Q: An isoleucine sits on a strand just before the end of this target, a flagellar operon protein from Salimicrobium, possibly a single domain of it. How does the starting minibinder meet that region?

Target: MEPKIHRSYHPMPLDVNRERSKPKETDRSFQEVLGQQLTLSKHARQRLEERNIEIPSEQWNKIGEKLTEAKRKGVRDSLVLTKEAVLVVNTNSNTVVTAMDKQSANSRLFTNIDGTIIM

Starting binder: QFLSGSERRREIVRYGIKFWDVIFKYLDEGLSEEEFEREFREKWREIGGDEREFRRIFRLFLDFLRNQ

Structure prediction before any mutation:
């Protein structure tokens, strides 16, 4: 009659290992690295580390200030150009989504950017 | 002719990346605006920029940097 065969899915393997409910320890550490509540995503941190790019905490603070202003003006996705790197930041989540060096940025097409900060 | 904010922003992104070294020399090393224009023009010519557009693009950048 009916294939109420829920057997096809197995609740046991679902979860426990994914614990996606709890990989926060690392994420929280990164989310708190920026004093202006600007969050550095895991991906962006990894990219900065791969290229040995260090952005001083004072510069992170200034970036956060500029992004607060951009958010008030309706900017949703901003490019931030610094001497060290190009960052892509989402102002709604205050998250640095990715980062790259000048060489990588020079070959990249940036779409859906509605604000730019050069500092 | 609709110059949308996104088109102006695309120009800032495009030339900001291409002129990275000149821009940060200006911002960090204290070039005068005249020195900045000279170096910007030199780079403009290197990349084959249209001389008829140079003044507009340079002014766009200078005004953008002043107003941040």
């Amino acid at each position: 009659m009916e294939p109420k065969i829920h057997r096809s899915y197995h609740p046991m393997p679902l979860d426990v290992n994914r614990e996606r409910s709890k990989p926060k320890e690392t994420d929280r550490s990164f989310q708190e690295v920026l004093g202006q509540q600007l969050t550095l995503s895991k991906h962006a941190r990894q990219r900065l580390e791969e290229r040995n790019i260090e952005i001083p905490s004072e510069q992170w603070n200034k970036i956060g200030e500029k992004l607060t202003e951009a958010k008030r003006k309706g900017v949703r996705d901003s490019l931030v150009l610094t001497k060290e790197a190009v960052l892509v930041v989402n102002t709604n989540s205050n998250t640095v989504v990715t980062a790259m060096d000048k060489q990588s940025a020079n070959s990249r097409l940036f779409t859906n950017i509605d604000g730019t900060i050069i500092m | 002719q609709f110059l949308s904010g996104s088109e102006r922003r695309r120009e800032i992104v495009r030339y900001g990346i291409k002129f990275w070294d000149v821009i940060f020399k200006y911002l960090d090393e204290g070039l005068s605006e005249e020195e900045f224009e000279r170096e910007f023009r030199e780079k403009w010519r290197e990349i084959g920029g249209d001389e008829r557009e140079f003044r507009r693009i340079f002014r766009l950048f200078l005004d953008f940097l002043r107003n941040q």

A: Binder helices 1 and 3 both reach that residue, target Ile118. Helix 1 also runs past target Lys83, Lys102 and Phe110. All structures and outcomes here are computed, and none reflects a measured affinity.

Q: What does Leu27Lys do in binder helix 1?

A: It comes out ahead in the prediction and becomes the reference for comparison. Leucine only grazes target Ile118 and Met119, whereas lysine lies against both, probably because its long hydrocarbon stem reaches farther.

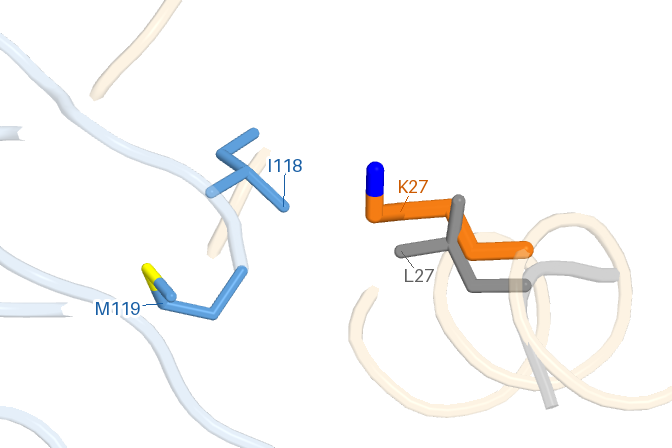
Leu27Lys beside target Ile118 and Met119, with the old side chain gray, the new one orange and target residues blue. In every panel, a dashed line is a polar contact in that particular model; some don't hold up in repeat predictions, and the text doesn't count them.

Q: And Phe24His, in the same helix?

A: The modelled interface deteriorates. Binder Phe24 nestles among target Leu81, Thr82, Lys83, Ile118 and Met119, while histidine keeps only Lys83. A smaller, polar ring seems ill suited to this largely hydrophobic patch.

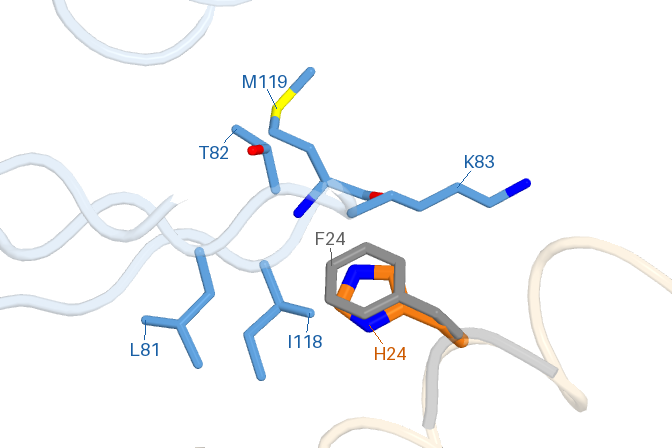
Phe24His with target Leu81, Thr82, Lys83, Ile118 and Met119.

Q: What about Phe24Pro/Leu65Glu?

A: This variant falls far behind in the prediction, with no reliable placement on the target. Proline removes the ring and may distort helix 1, while glutamate puts a charge where helix 3 touches target Ile118. Either could be responsible.

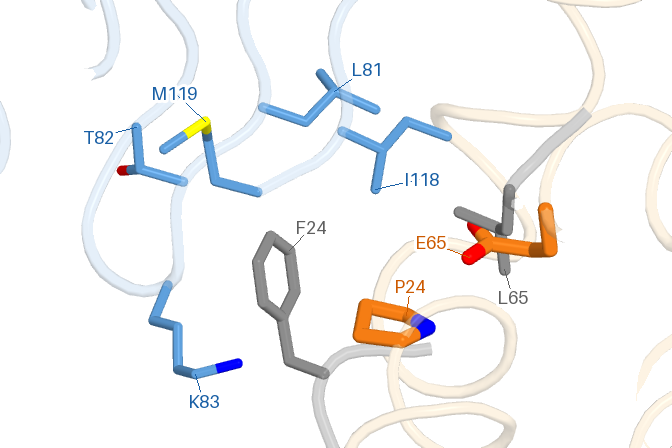
Phe24Pro/Leu65Glu near target Leu81, Ile118 and Met119.

Q: How does Phe24Trp fare?

A: It is predicted to destabilize the complex severely. No dependable binding arrangement emerges, so new contacts cannot be read. Tryptophan may be too bulky for the space phenylalanine fills.

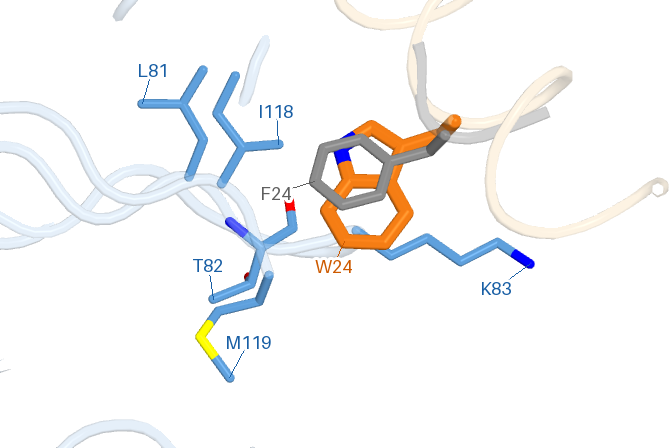
Phe24Trp with target Leu81, Lys83 and Ile118.

Q: What happens with Phe64Gln/Gln68Arg, near the binder's C-terminus?

A: The pair comes out behind in the prediction. In helix 3, Phe64 touches target Thr116 and Ile118, but glutamine keeps only Ile118. Terminal Gln68 rests against Ile118 and hydrogen-bonds to its backbone, whereas arginine finds no lasting partner. Both losses may contribute.

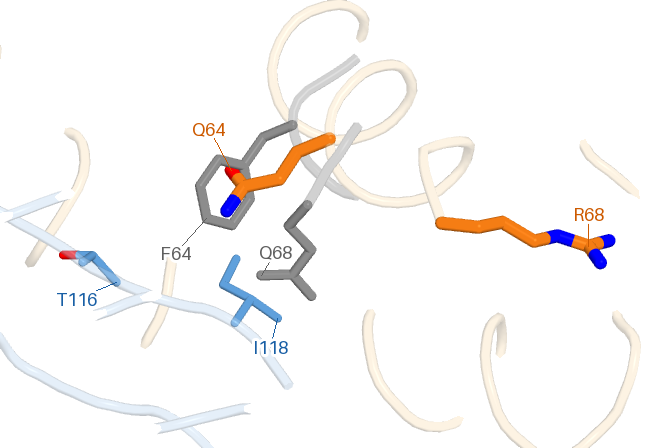
Phe64Gln/Gln68Arg near target Thr116 and Ile118, with the old binder overlaid on the new pose.

Q: And Asp21Gln, in helix 1?

A: The mutation is predicted to destabilize the complex. Neutral glutamine still touches target Lys102 but cannot form aspartate's salt bridge. That loss apparently outweighs gains elsewhere, including contact between binder Trp20 and target Glu84.

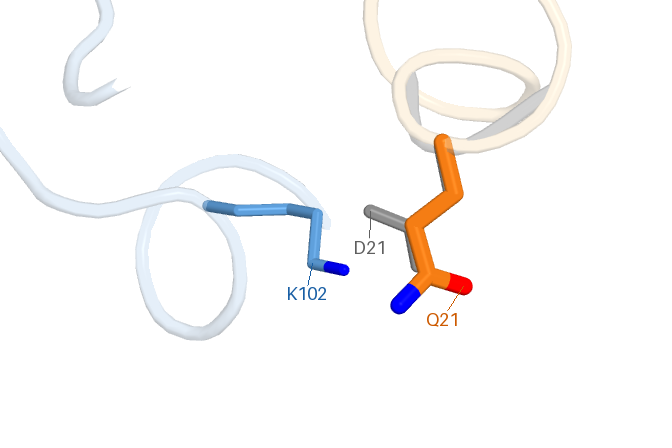
Asp21Gln beside target Lys102, with the old binder overlaid on the new pose.

Q: What does Phe24Leu give?

A: The modelled interface deteriorates sharply, and the binder's position becomes uncertain. Leucine is hydrophobic too, so the patch around target Leu81 and Ile118 probably also needs the ring's reach and flat shape.

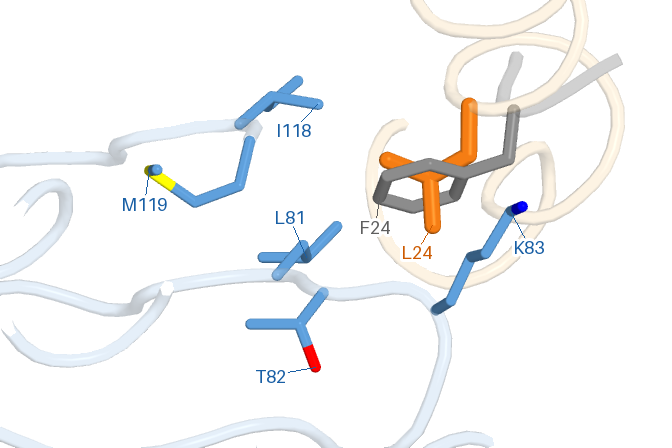
Phe24Leu with target Leu81, Ile118 and Met119.

Q: How about Asp21Gln/Phe24Ile?

A: Together they come out behind in the prediction. The salt bridge to target Lys102 disappears, and isoleucine retains only Thr82 and Lys83 of the ring's partners. Binder Ile23 and Lys27 make new contacts with target Ile118, perhaps cushioning the loss.

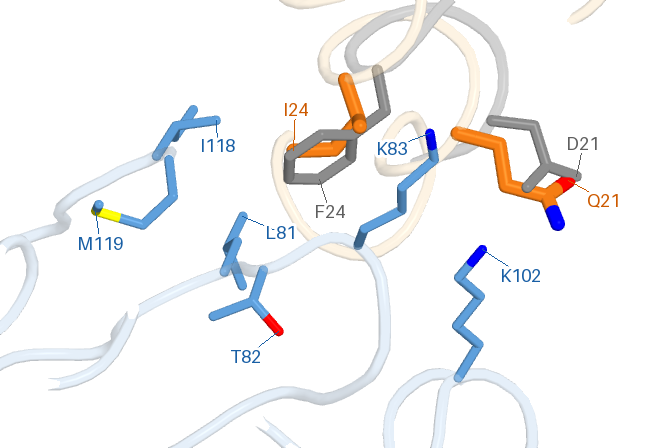
Asp21Gln/Phe24Ile with target Thr82, Lys83, Lys102 and Ile118.

Q: What comes of Lys18Ala/Phe64His?

A: The modelled interface improves, and this becomes the reference, still carrying Lys27. Binder position 18, in helix 1, only brushes target Asn106 either way. His64 trades phenylalanine's nonpolar contacts for a hydrogen bond to the backbone of target Thr116. That is a plausible cause, though this pair alone cannot establish it.

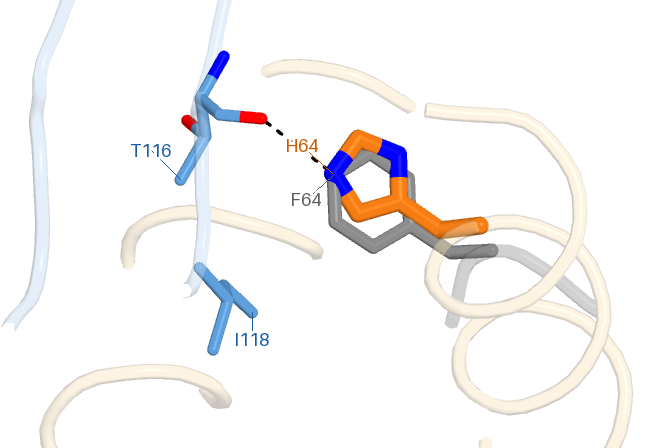
Phe64His beside target Thr116 and Ile118.

Q: What about Ile17Val, in helix 1?

A: It lands far behind in the prediction. Isoleucine touches target Ala105, Asn106 and Phe110, but valine, a carbon shorter, misses Phe110. Binder Trp20 also loses its hydrogen bond to the target's Lys83 backbone, suggesting that the helix sits less snugly.

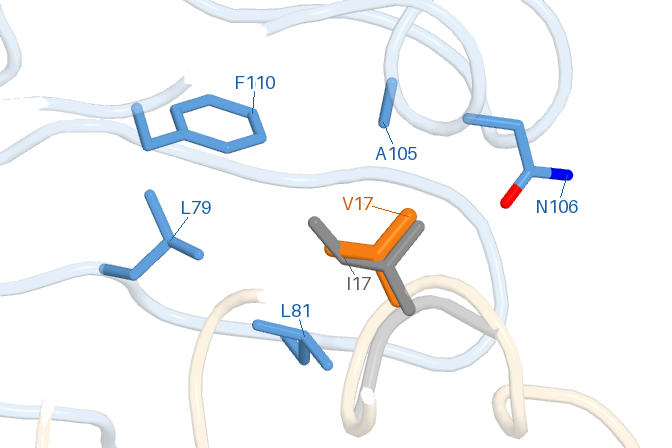
Ile17Val with target Ala105, Asn106 and Phe110.

Q: And Ile12Met/Phe61Arg?

A: These mutations are predicted to destabilize the complex greatly. Binder Ile12, in helix 1, leans on target Thr116, and Phe61, in helix 3, on Ile118. Neither replacement holds a contact, and the binder shifts. Methionine's flexibility or arginine's charge could be the cause.

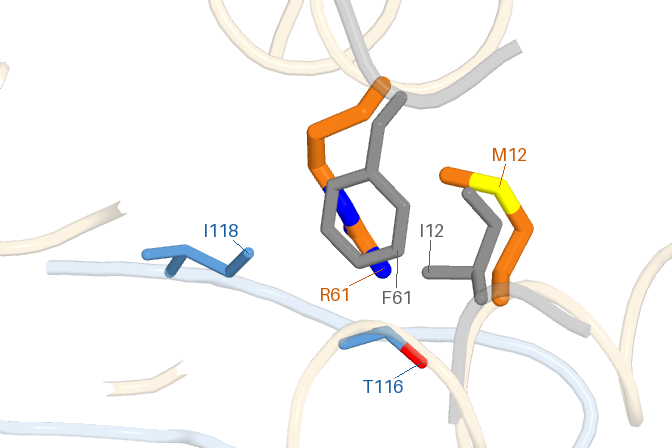
Ile12Met/Phe61Arg near target Thr116 and Ile118.

Q: How does Lys27Arg/Gln68Lys compare?

A: It trails far behind in the prediction, without a trustworthy docking position. In the reference, binder Lys27 touches target Ile118 and Met119, while Gln68 hydrogen-bonds to Lys66 through its own backbone and to the backbone of Ile118. Changing either residue might disturb this end of the site.

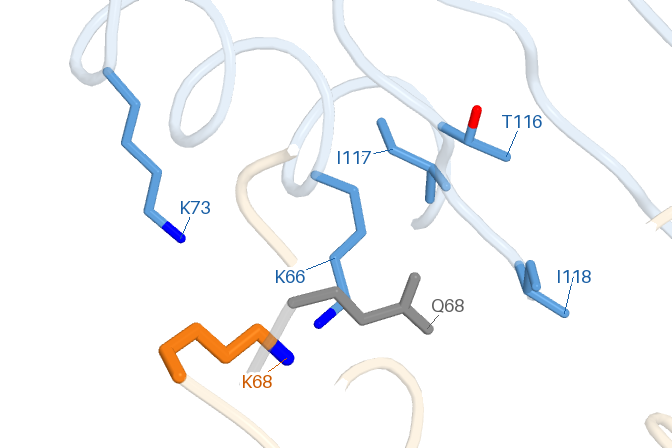
Gln68Lys near target Lys66, Lys73 and Ile118, with the variant overlaid on the earlier design's pose.

Q: What about Ile17Val/Ile23Leu?

A: The modelled interface deteriorates, though less than with Ile17Val alone. Valine again misses target Phe110. In helix 1, Leu23 settles against target Ile118, which the reference's Ile23 hardly reaches, and binder Arg9 gains contacts around target Asp114. Leucine appears to compensate in part.

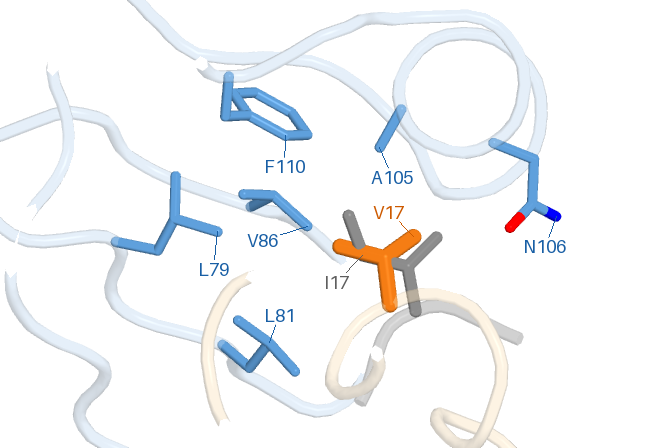
Ile17Val with target Val86, Ala105, Asn106 and Phe110.

Q: What does Phe24Leu do in the current reference?

A: Again it comes out far behind in the prediction, this time with readable contacts. Leucine touches target Thr82 and Lys83 but loses Leu81, Ile118 and Met119, supporting the idea that it cannot span the patch.

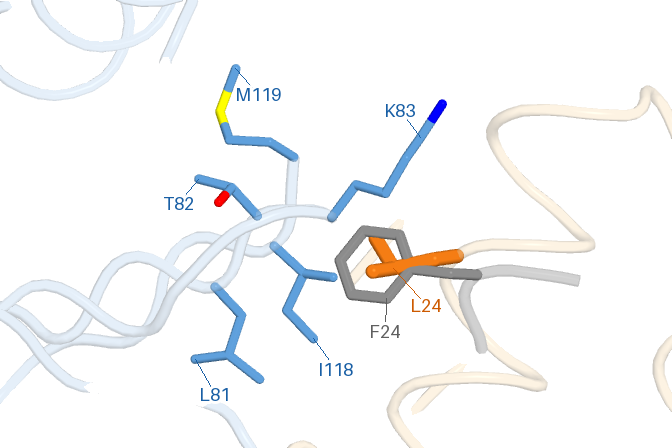
Phe24Leu with target Leu81, Thr82, Lys83, Ile118 and Met119.

Q: And Gln68Lys alone?

A: It is predicted to destabilize the complex heavily and leaves the placement unresolved, so it could account for the Lys27Arg/Gln68Lys result. Lysine removes the amide beside target Ile118 and may be repelled by target Lys66 and Lys73.

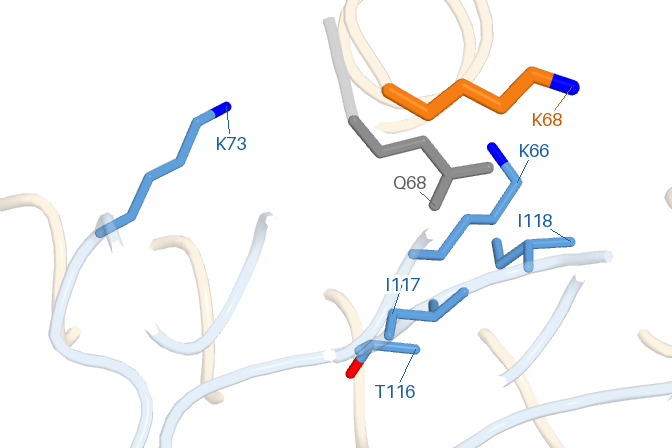
Gln68Lys near target Lys66, Lys73 and Ile118.

Q: What does Ile17Met do?

A: The modelled interface deteriorates greatly. Methionine keeps target Ala105 and reaches Val86, but gives up Asn106 and Phe110. Binder Val13 loses Phe110 as well. As with valine, leaving that ring less covered seems costly.

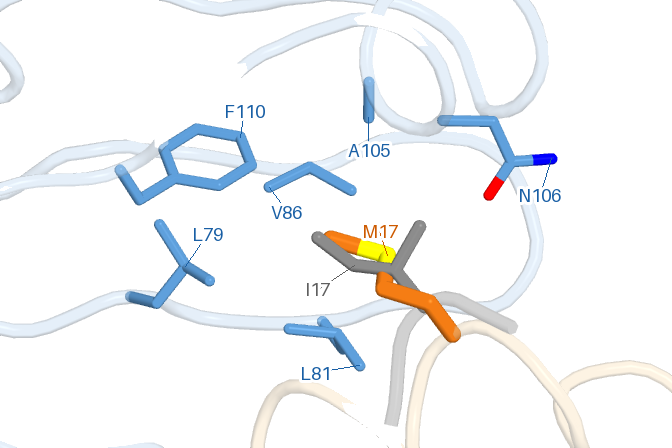
Ile17Met with target Val86, Ala105, Asn106 and Phe110.

Q: What about reverting with His64Phe?

A: The reversion comes out behind in the prediction. Phenylalanine regains its packing with target Thr116 and Ile118 but cannot make the backbone hydrogen bond, and binder Gln68 loses its bond to target Lys66. Since Ala18 stays, this isolates a benefit from histidine.

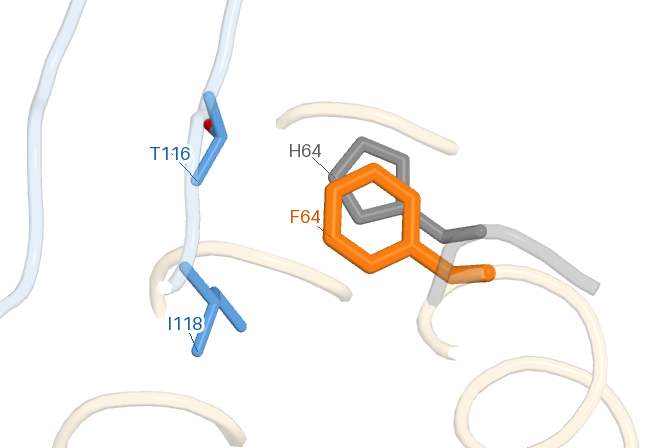
His64Phe beside target Thr116 and Ile118.

Q: And Trp20Ser, in helix 1?

A: It is predicted to stabilize the complex and becomes the reference. Tryptophan hydrogen-bonds to the backbone of target Thr82 and Lys83 and touches Lys83, Ala85, Val86 and Lys102. Serine meets only Lys102, with a hydrogen bond, while binder Asp21 loses its salt bridge there. The contacts do not readily explain the gain.

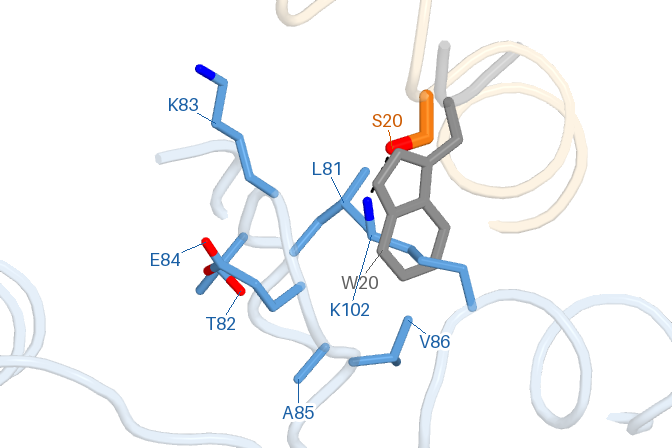
Trp20Ser with target Thr82, Lys83, Val86 and Lys102.

Q: Which design is best overall?

A: The one carrying Lys18Ala/Trp20Ser/Leu27Lys/Phe64His, which comes out far ahead of the start in the prediction and has a confidently modelled interface.

Final binder: QFLSGSERRREIVRYGIAFSDVIFKYKDEGLSEEEFEREFREKWREIGGDEREFRRIFRLFLDHLRNQ

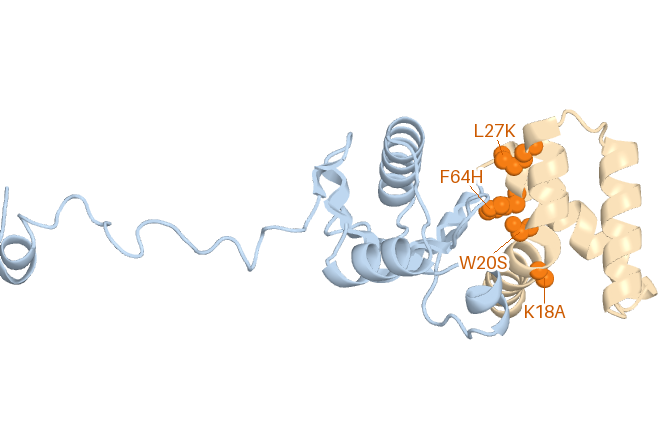
The whole final complex, with the target pale blue, the binder pale orange and side chains that differ from the start as orange spheres.

Q: What does this target want from a binder?

A: The predictions favor two hydrophobic anchors on binder helix 1: Phe24 spanning target Leu81, Ile118 and Met119, and Ile17 reaching Phe110. Around target Ile118, they favor long-stemmed Lys27, the neutral amide of Gln68, and His64 bonding to the Thr116 backbone. Binder Ile12, Phe61 and Leu65 add nonpolar contacts, though none is tested alone.

Facing target Lys102, small polar Ser20 is preferred to tryptophan. Asp21 is preferred to glutamine while Trp20 is present, but its salt bridge is absent from the final model. The predictions disfavor a positive side chain at binder position 68, and any of the tested departures in size, shape or polarity from Ile17 and Phe24.